User: The target is ribosomal protein L11 methyltransferase, and the binder is a 90-residue minibinder. Here are the starting sequences.
Target: MSCTFQFPRAPEHLLQALHEVIPDCELLAQQLPETTISLWLIPPVFPTDRLDDEVIRRIWNDTPYWIFCWASGLAMAQWLLAEPHHVKDKVVLDFGAGSGVVAIAAKMAGAKRVICCDIDKVSLEACRENALLNDVQLEYLDDLYQAEQVDVLLAADVLYDQCNRFFLDEFLKFSPEVWVADSRVKNFSHPKYQKIDERSATTWPDLDEAKEFRNVSFYKTL
Starting binder: MIDFEEFEPKNMTFEEVLEYIKSEYEDEGEVVQGAVYKQEDGTRVTQLYVIGEDPDDSFYVDIAYNDDILFIQIVDDDDTEEFEYDLSDN

Structure prediction before any mutation:
């Protein structure tokens, strides 16, 4: 009767959600480069010989963002772990949390409270499972406008959608300090934000992205 | 391939066992390191995903380690092969 060892296995509801887009694909708890953070992510190799071009295109157009750790999120997580003073003892909100990597990093860096905010319910479930995987306790919210005031708001990969650019002004209603990390939008300018830094990161698993998408720009409110 | 029947992990730390297994499989394919998880009794567990040259040949290596035991489990679809080593004299 003894179950001596328990090996981590992908949560059933996340597997089911993944399989609606990529049938038979695995989720593996993978440790991210230059962090102690692990996430439930797809393996670096797909069985692409089973997929025609139409299926592959649909996957890239409809990809659940939580099955990858995107370059901007990874860079921000590494930055928080290396420079914990940005969030230590503060109340933090992670907007567009996706896999939850930024929120988990903020909590590990010593944030007092961290709120994962994402309109996508499956992404919030992934955040919950990833938080459990890393033994951190987070809070969850599916509507920014129900958030309380926070000390720091973090947002990775929010500039690619014009609707999300509206939120750059809205974030200031919820936090006096906002950090935005992005690797895909060029020539970004906003009167209340200033580019502070650039960092290199690769989406995990590696998607063989073009080099320009590996350069992550960090912006902070003035 | 590792010959686990002749593997002698005595006096190896968890990190040394893990690095040995990873290096042996990296000669044959890509190895994805899973999270290291700690059970209530202090046992450390992790999973490696070994991706062969043909992705259909991929499999898991489950590893559990504590002061008394190293346990290794090779998982390929429904097939499981287990190995257990006594560490209590370390």
Nobody has measured binding here: the structures and the effects alike are computed by a prediction model. Take the first variant, which joins two substitutions in the binder: Q39F on strand 2 and D41S in the loop after it. Do they help, hurt, or do neither?

Advisor: They hurt, and the predicted loss is large. In the starting design, Q39's side chain hydrogen-bonds to the backbone of the target's T4 and Q6 and lies against F5, while D41 has no steady contact. The model finds no placement of the variant that it trusts, so its new contacts can't be read. Phenylalanine can't make the side-chain hydrogen bonds that glutamine does, which may be part of the problem, but the two changes aren't separated.

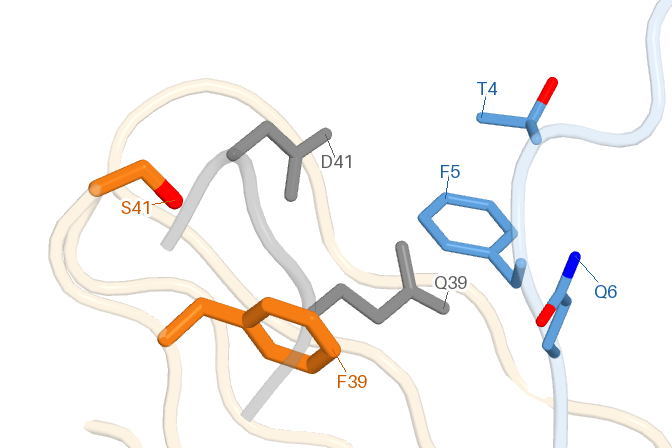
Q39F and D41S, with the variant laid onto the earlier design's pose: old side chains gray, new ones orange, and the target's T4, F5 and Q6 blue. Dashes in these pictures mark polar contacts in a single prediction; the description keeps to bonds found in a majority of the models.

User: The starting design stays the best so far, then. Describe how the A35I variant binds compared with it; A35 is in the loop between strands 1 and 2.

Advisor: It is predicted to bind about as well, so it isn't carried forward. A35 pairs with the target's A29 through backbone hydrogen bonding, and I35 keeps that while adding side-chain contact with A29. Elsewhere, the binder's I51 loses its contact with the target's P44. The gain and the loss may roughly cancel.

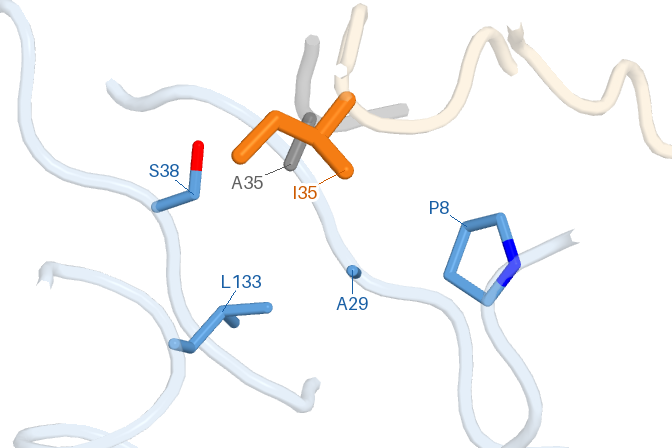
A35I beside the target's P8, A29, S38 and L133.

User: Does pairing D62W with A64L, both on strand 4, tend to improve or spoil binding?

Advisor: It tends to spoil it, by the model's estimate, and the best design so far is unchanged. There, D62 forms a salt bridge with the target's R9 and touches F7, while A64 sits against F5 and F7. The variant has no pose the model trusts. Tryptophan carries no charge to pair with R9, a likely cost, though the share owed to A64L is unknown.

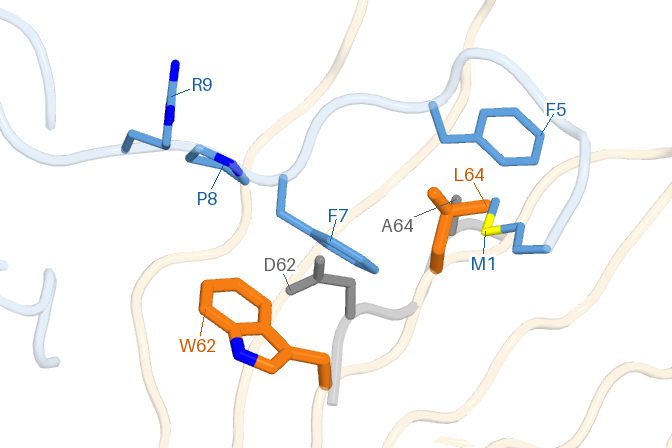
D62W and A64L near the target's M1, F5, F7, P8 and R9.

User: Does D56I, in the loop before strand 4, push the affinity up or down?

Advisor: Neither direction, according to the prediction, and D56 stays. Neither the aspartate nor the isoleucine makes a steady contact with the target, which fits the flat result.

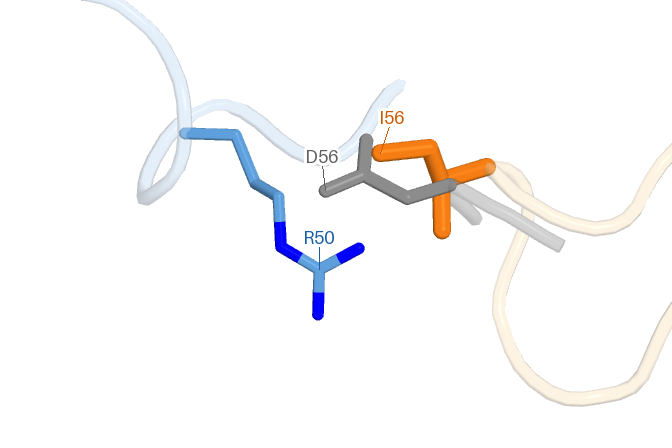
D56I, with the target's R50 as the nearest residue drawn.

User: Next come E30G on strand 1 and Y60F on strand 4, together. Is the binding going down after these?

Advisor: No, it goes up instead: the variant is predicted to bind better and becomes the best design so far, carrying both G30 and F60. E30 only grazes the target's P44, and G30 has no steady contact. Y60 hydrogen-bonds to the target's E26 and rests on L28; F60 gives up the hydrogen bond and lies against E26. Several contacts from V32, Y49 and I51 also disappear, and D56 now sits near D24, a like charge. The contact list doesn't explain the gain, and neither substitution can claim it alone.

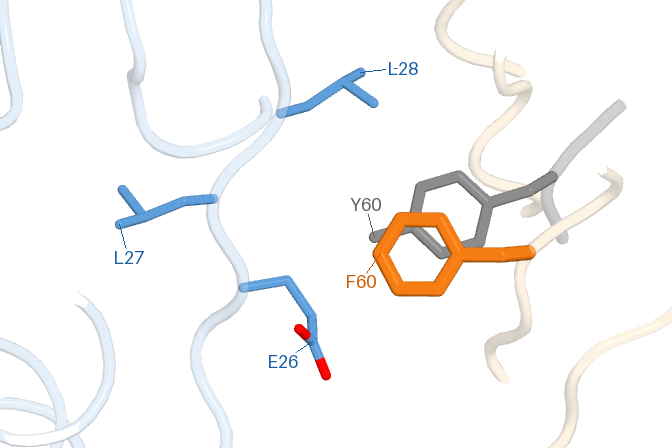
Y60F beside the target's E26, L27 and L28.

User: Consider T43F with Q47D, both on strand 3. Do they raise, lower, or preserve binding?

Advisor: They lower it sharply in the prediction, so G30 and F60 stand without them. T43 touches the target's F5, and Q47 lies against L28. With both replaced, the model offers no reliable pose. A bulky ring at 43 and a negative charge at 47, next to a greasy leucine, are both plausible faults, but the pair can't be untangled.

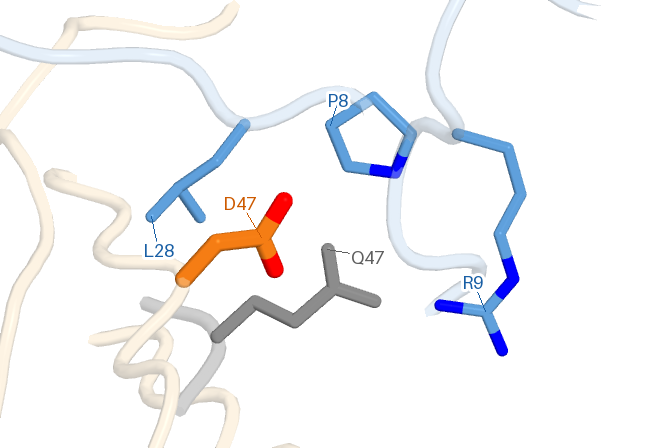
Q47D near the target's P8, R9 and L28.

User: Rate G34L, in the loop after strand 1: helps, hurts, or neutral?

Advisor: It hurts, with a large predicted drop, and G34 is kept. The glycine only brushes the target's L28 and A29, whereas L34 makes fuller contact with both. Y49 also gains contact with L28, while Q47 loses it. More contact doesn't mean better binding here; a large side chain may simply suit this spot in the loop poorly.

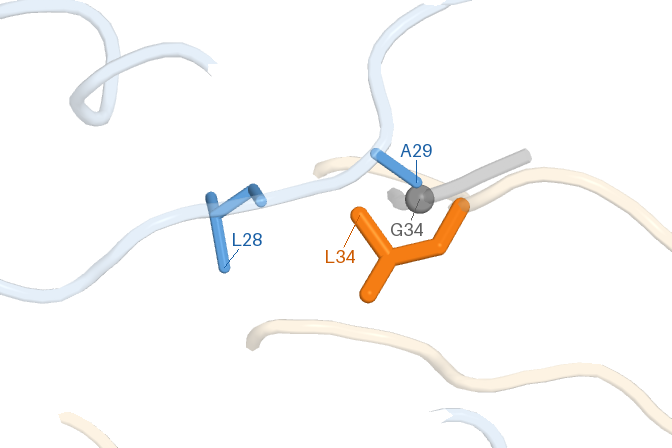
G34L against the target's L28 and A29.

User: How does a variant with Y37A on strand 2 and A64L on strand 4 bind, compared with the best design so far?

Advisor: More weakly, the model predicts, so neither substitution is adopted. Y37 covers the target's P8, A29 and L133, and A37 touches nothing steadily. L64 keeps A64's contacts with F5 and F7, but nearby Q39 loses its hydrogen bond to the backbone of Q6, and T43 loses F5. Losing the tyrosine's broad surface is a likely cause, though A64L may add to it.

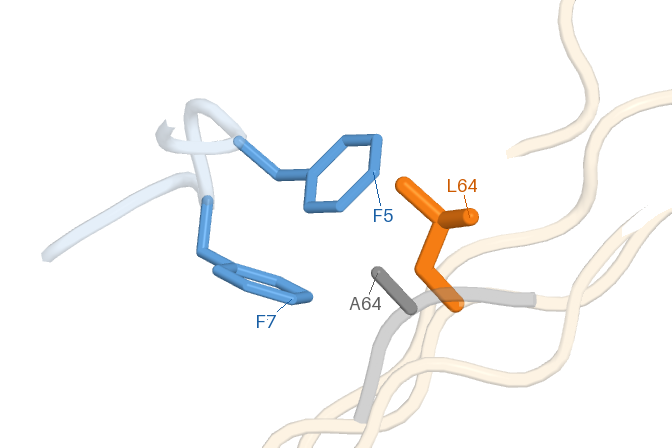
A64L against the target's F5 and F7.

User: Back to the loop at 35: does A35D tend to improve or spoil binding?

Advisor: It is expected to spoil it, and A35 remains. Yet D35 keeps the backbone pairing with the target's A29 and adds hydrogen bonds to S38 and to the backbone of Q31, plus contact with Q30. The listed contacts therefore don't account for the loss. One possibility is that burying a charge costs more than those bonds return.

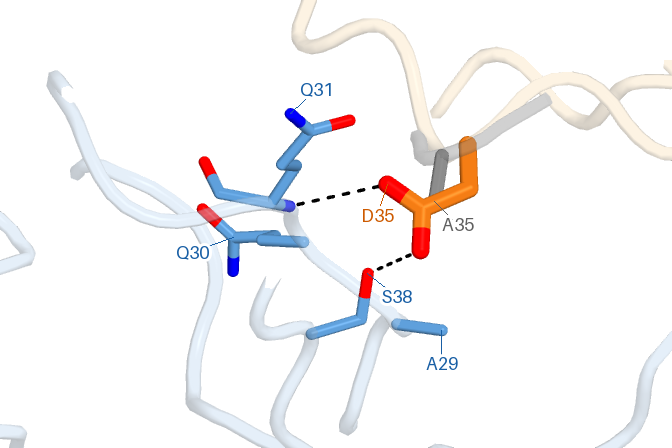
A35D among the target's A29, Q30, Q31 and S38.

User: What about E84L, on strand 6: affinity up or down?

Advisor: Up, by prediction, and L84 joins G30 and F60 in the best design so far. E84 only grazes the target's C3, and L84 has no steady contact at all. The one change at the interface is elsewhere: the binder's L70 now reaches the target's F5. That greasy contact may help, but any benefit from residue 84 itself would have to be indirect.

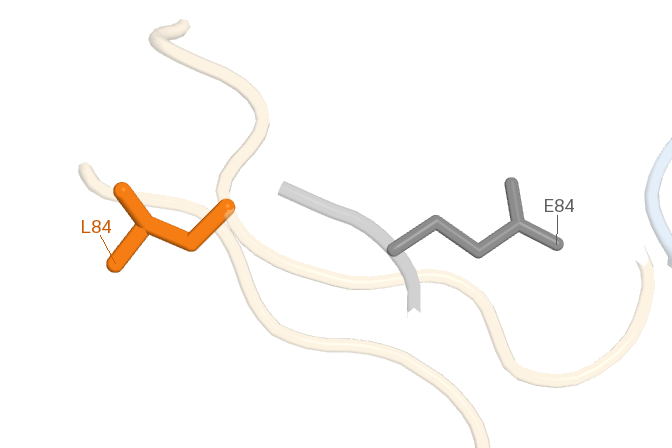
E84L, with the old binder laid onto the new pose; no target residue lies close enough to be drawn.

User: With Y49F on strand 3 and F60W on strand 4, does the binding go down?

Advisor: Yes, it goes down, and far down in the prediction, so Y49 and F60 stay. On paper little changes: F49 still touches the target's E26 and P43, and W60 still touches E26 and L28. The contacts don't explain so large a drop. Tryptophan's extra bulk or the tyrosine's missing hydroxyl could matter, but the two aren't tested apart here.

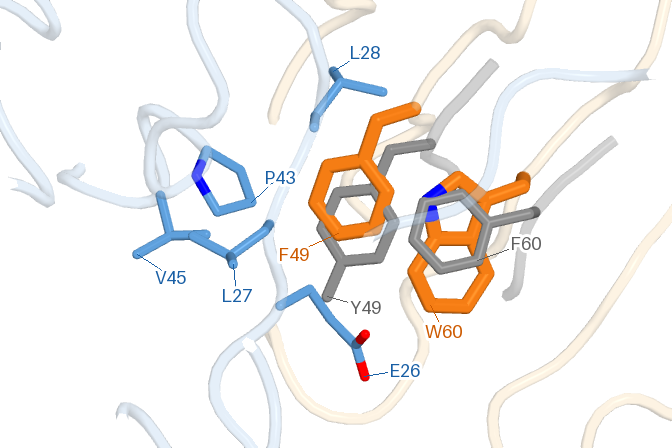
Y49F and F60W around the target's E26, L27, L28, P43 and V45.

User: Consider I69L, in the loop before strand 5. Does it raise, lower, or preserve binding?

Advisor: It is predicted to lower it, and I69 stays. The isoleucine has no steady contact with the target. L69 does touch F5, but its neighbor L70 loses its own contact with that same residue. The swap seems to displace one greasy contact with another rather than add one.

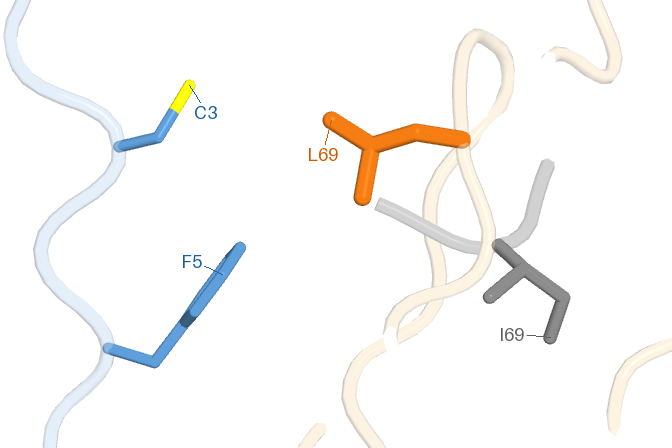
I69L near the target's C3 and F5.

User: Q47 on strand 3 comes up again, this time alone as Q47T. Helps, hurts, or neutral?

Advisor: Neutral, as far as the model can tell, so Q47 is retained. Both side chains rest on the target's L28. Y37 picks up a hydrogen bond to S38, while A64 loses contact with F7. Threonine is small and uncharged, which may be why this position tolerates it.

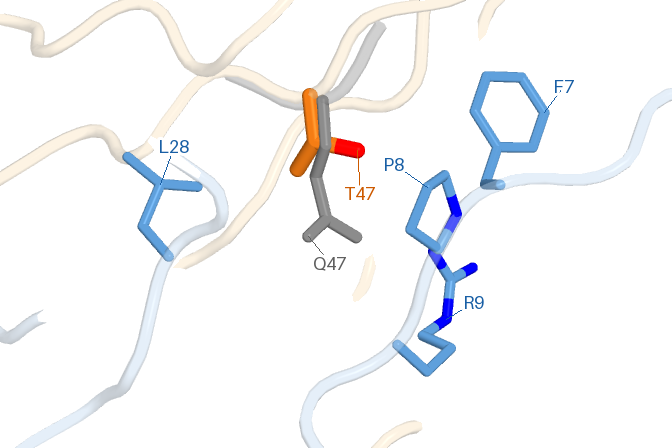
Q47T among the target's F7, P8, R9 and L28.

User: Describe how the variant with D62P on strand 4 and V75S on strand 5 binds.

Advisor: Much more weakly than the best design so far, in the model's ranking, and both substitutions are dropped. D62 has its salt bridge with the target's R9 and its contact with F7; P62 keeps only F7. V75 grazes R9, and S75 doesn't reach the target steadily. L70 also loses F5. Losing the charge pair with R9 is a reasonable suspect, and proline can also disturb a strand, but V75S is mixed in.

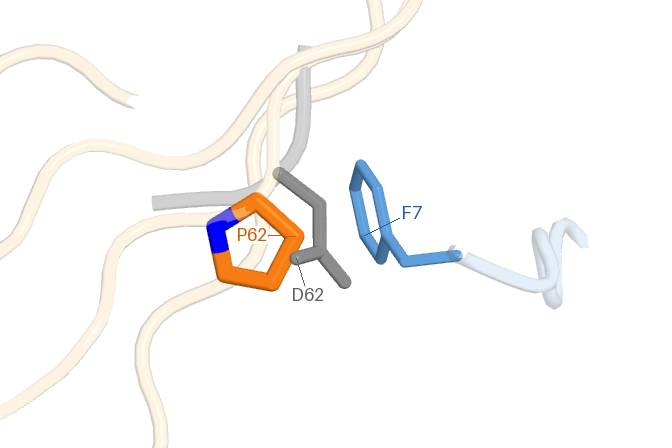
D62P beside the target's F7, with the old binder laid onto the new pose.

User: And F60L, a single substitution on strand 4: does it improve or spoil binding?

Advisor: It tends to spoil it, the prediction says, and F60 is kept. The phenylalanine lies firmly against the target's E26 and L28, and L60 only skims them. P55 gains contact with R50, evidently without making up for it. Leucine lacks the flat aromatic face, which probably explains the thinner contact.

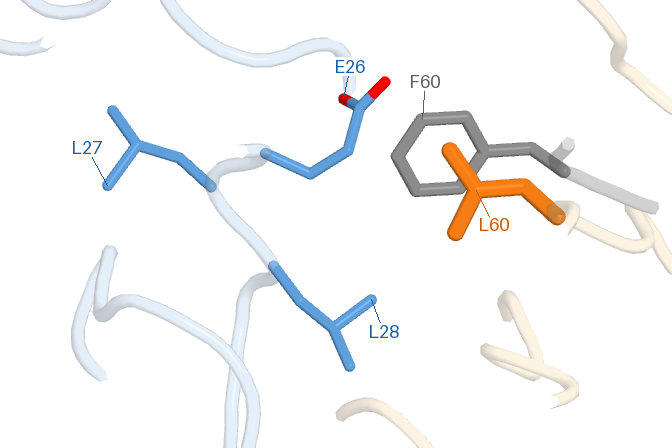
F60L beside the target's E26, L27 and L28.

User: V32A on strand 1 comes with S58Q on strand 4. Up or down?

Advisor: Up, in the model's view: this is the new best design so far, and A32 and Q58 are carried forward. V32 touches the target's L28 and P44; the smaller A32 touches P44 and V45. S58 has no steady contact, while Q58's side chain hydrogen-bonds to the backbone of D24. Y49 now meets V45, I51 meets P47, and the backbone of E53 hydrogen-bonds to R50. The new polar reach of Q58 is a likely contributor, but the credit can't be divided.

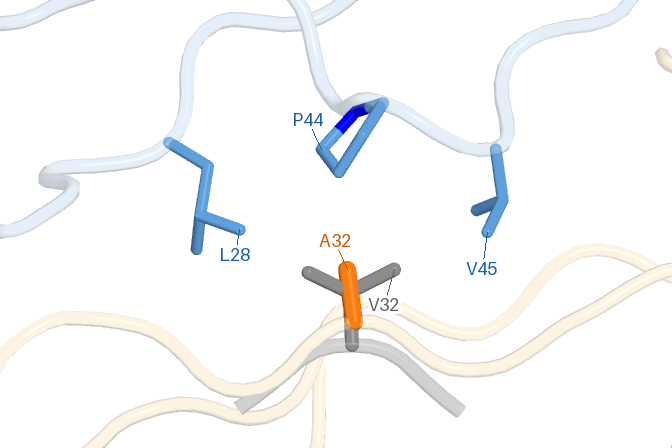
V32A near the target's L28, P44 and V45.

User: After G30A on strand 1 and I63R on strand 4, is the binding to the target going down?

Advisor: Yes, steeply, according to the prediction, and G30 and I63 remain. G30 barely meets the target's V45, and I63 barely meets F7. The variant yields no dependable pose, so no new contacts can be described. Placing a long, charged arginine near the greasy F7 is the more suspicious change, but that is an inference.

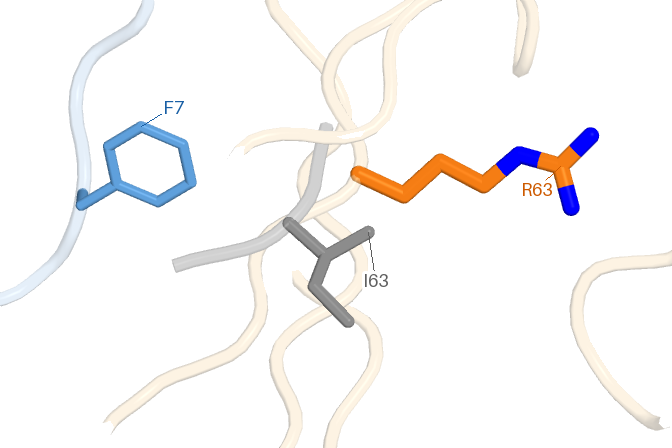
I63R near the target's F7, with the variant laid onto the earlier design's pose.

User: Consider T43S on strand 3. Does it raise, lower, or preserve binding?

Advisor: It preserves it, by the model's reckoning, so T43 stays. Threonine rests on the target's F5, and the slightly smaller serine only grazes it. That thinner contact appears to cost little.

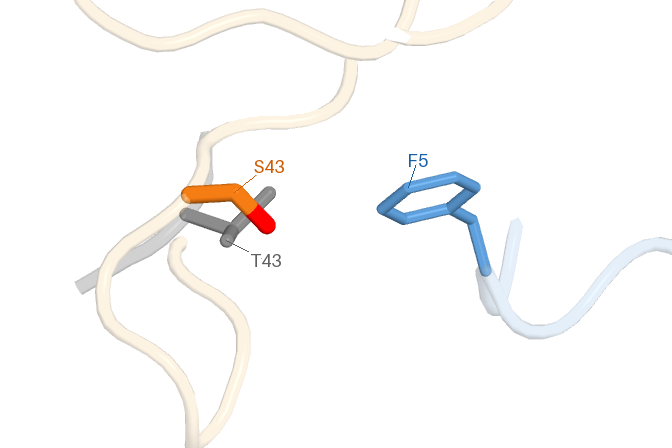
T43S against the target's F5.

User: Which design comes out on top, and how does it compare with the start?

Advisor: The best overall is the variant that brought in A32 and Q58, which also carries G30, F60 and L84. It is predicted to bind far better than the starting design, and the model is confident of its interface.
Final binder: MIDFEEFEPKNMTFEEVLEYIKSEYEDEGGVAQGAVYKQEDGTRVTQLYVIGEDPDDQFFVDIAYNDDILFIQIVDDDDTEEFLYDLSDN

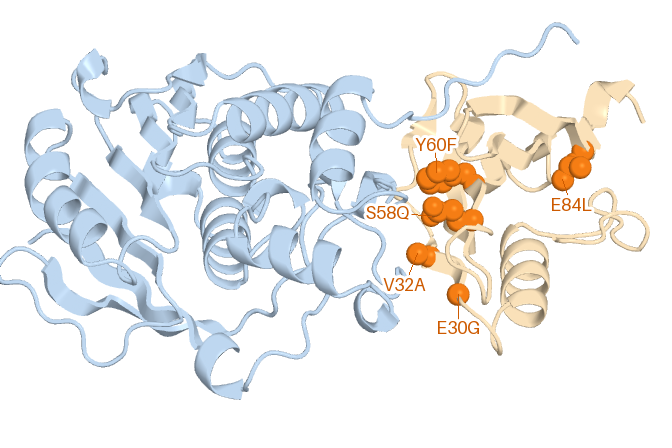
The whole final complex, target pale blue and binder pale orange, with the side chains that differ from the start shown as orange spheres.

User: So what does this target want from a binder?

Advisor: The predictions favor a largely greasy surface with a few well-placed polar groups. Around the target's F5 and F7, the final design uses V45, A64, L70 and F71, with T43 at the edge. Position 43 accepts serine, while phenylalanine there appears only in a failed pair. A64L also appears only in pairs that lose, so a small residue is the safer choice.

Near E26 and L28, position 60 favors phenylalanine: leucine alone is worse, and tryptophan does badly alongside Y49F. Y49 spans E26, L28, P43 and V45, and Y37 covers P8 and L133; both are best left as tyrosines, though each was changed only in company. A32 and I51 cover the stretch from P44 to P47.

Among polar groups, D62 pairs with R9, and both variants that remove it lose. Q39 and Q58 reach the target's backbone, at Q6 and D24. Position 47 takes glutamine or threonine, with aspartate doubtful.

The loop needs restraint: keep G34, and leave A35 uncharged, since isoleucine is tolerated and aspartate is not. Above all, avoid judging a substitution by its contacts alone: G34L and A35D both gain some, and both are predicted to bind worse.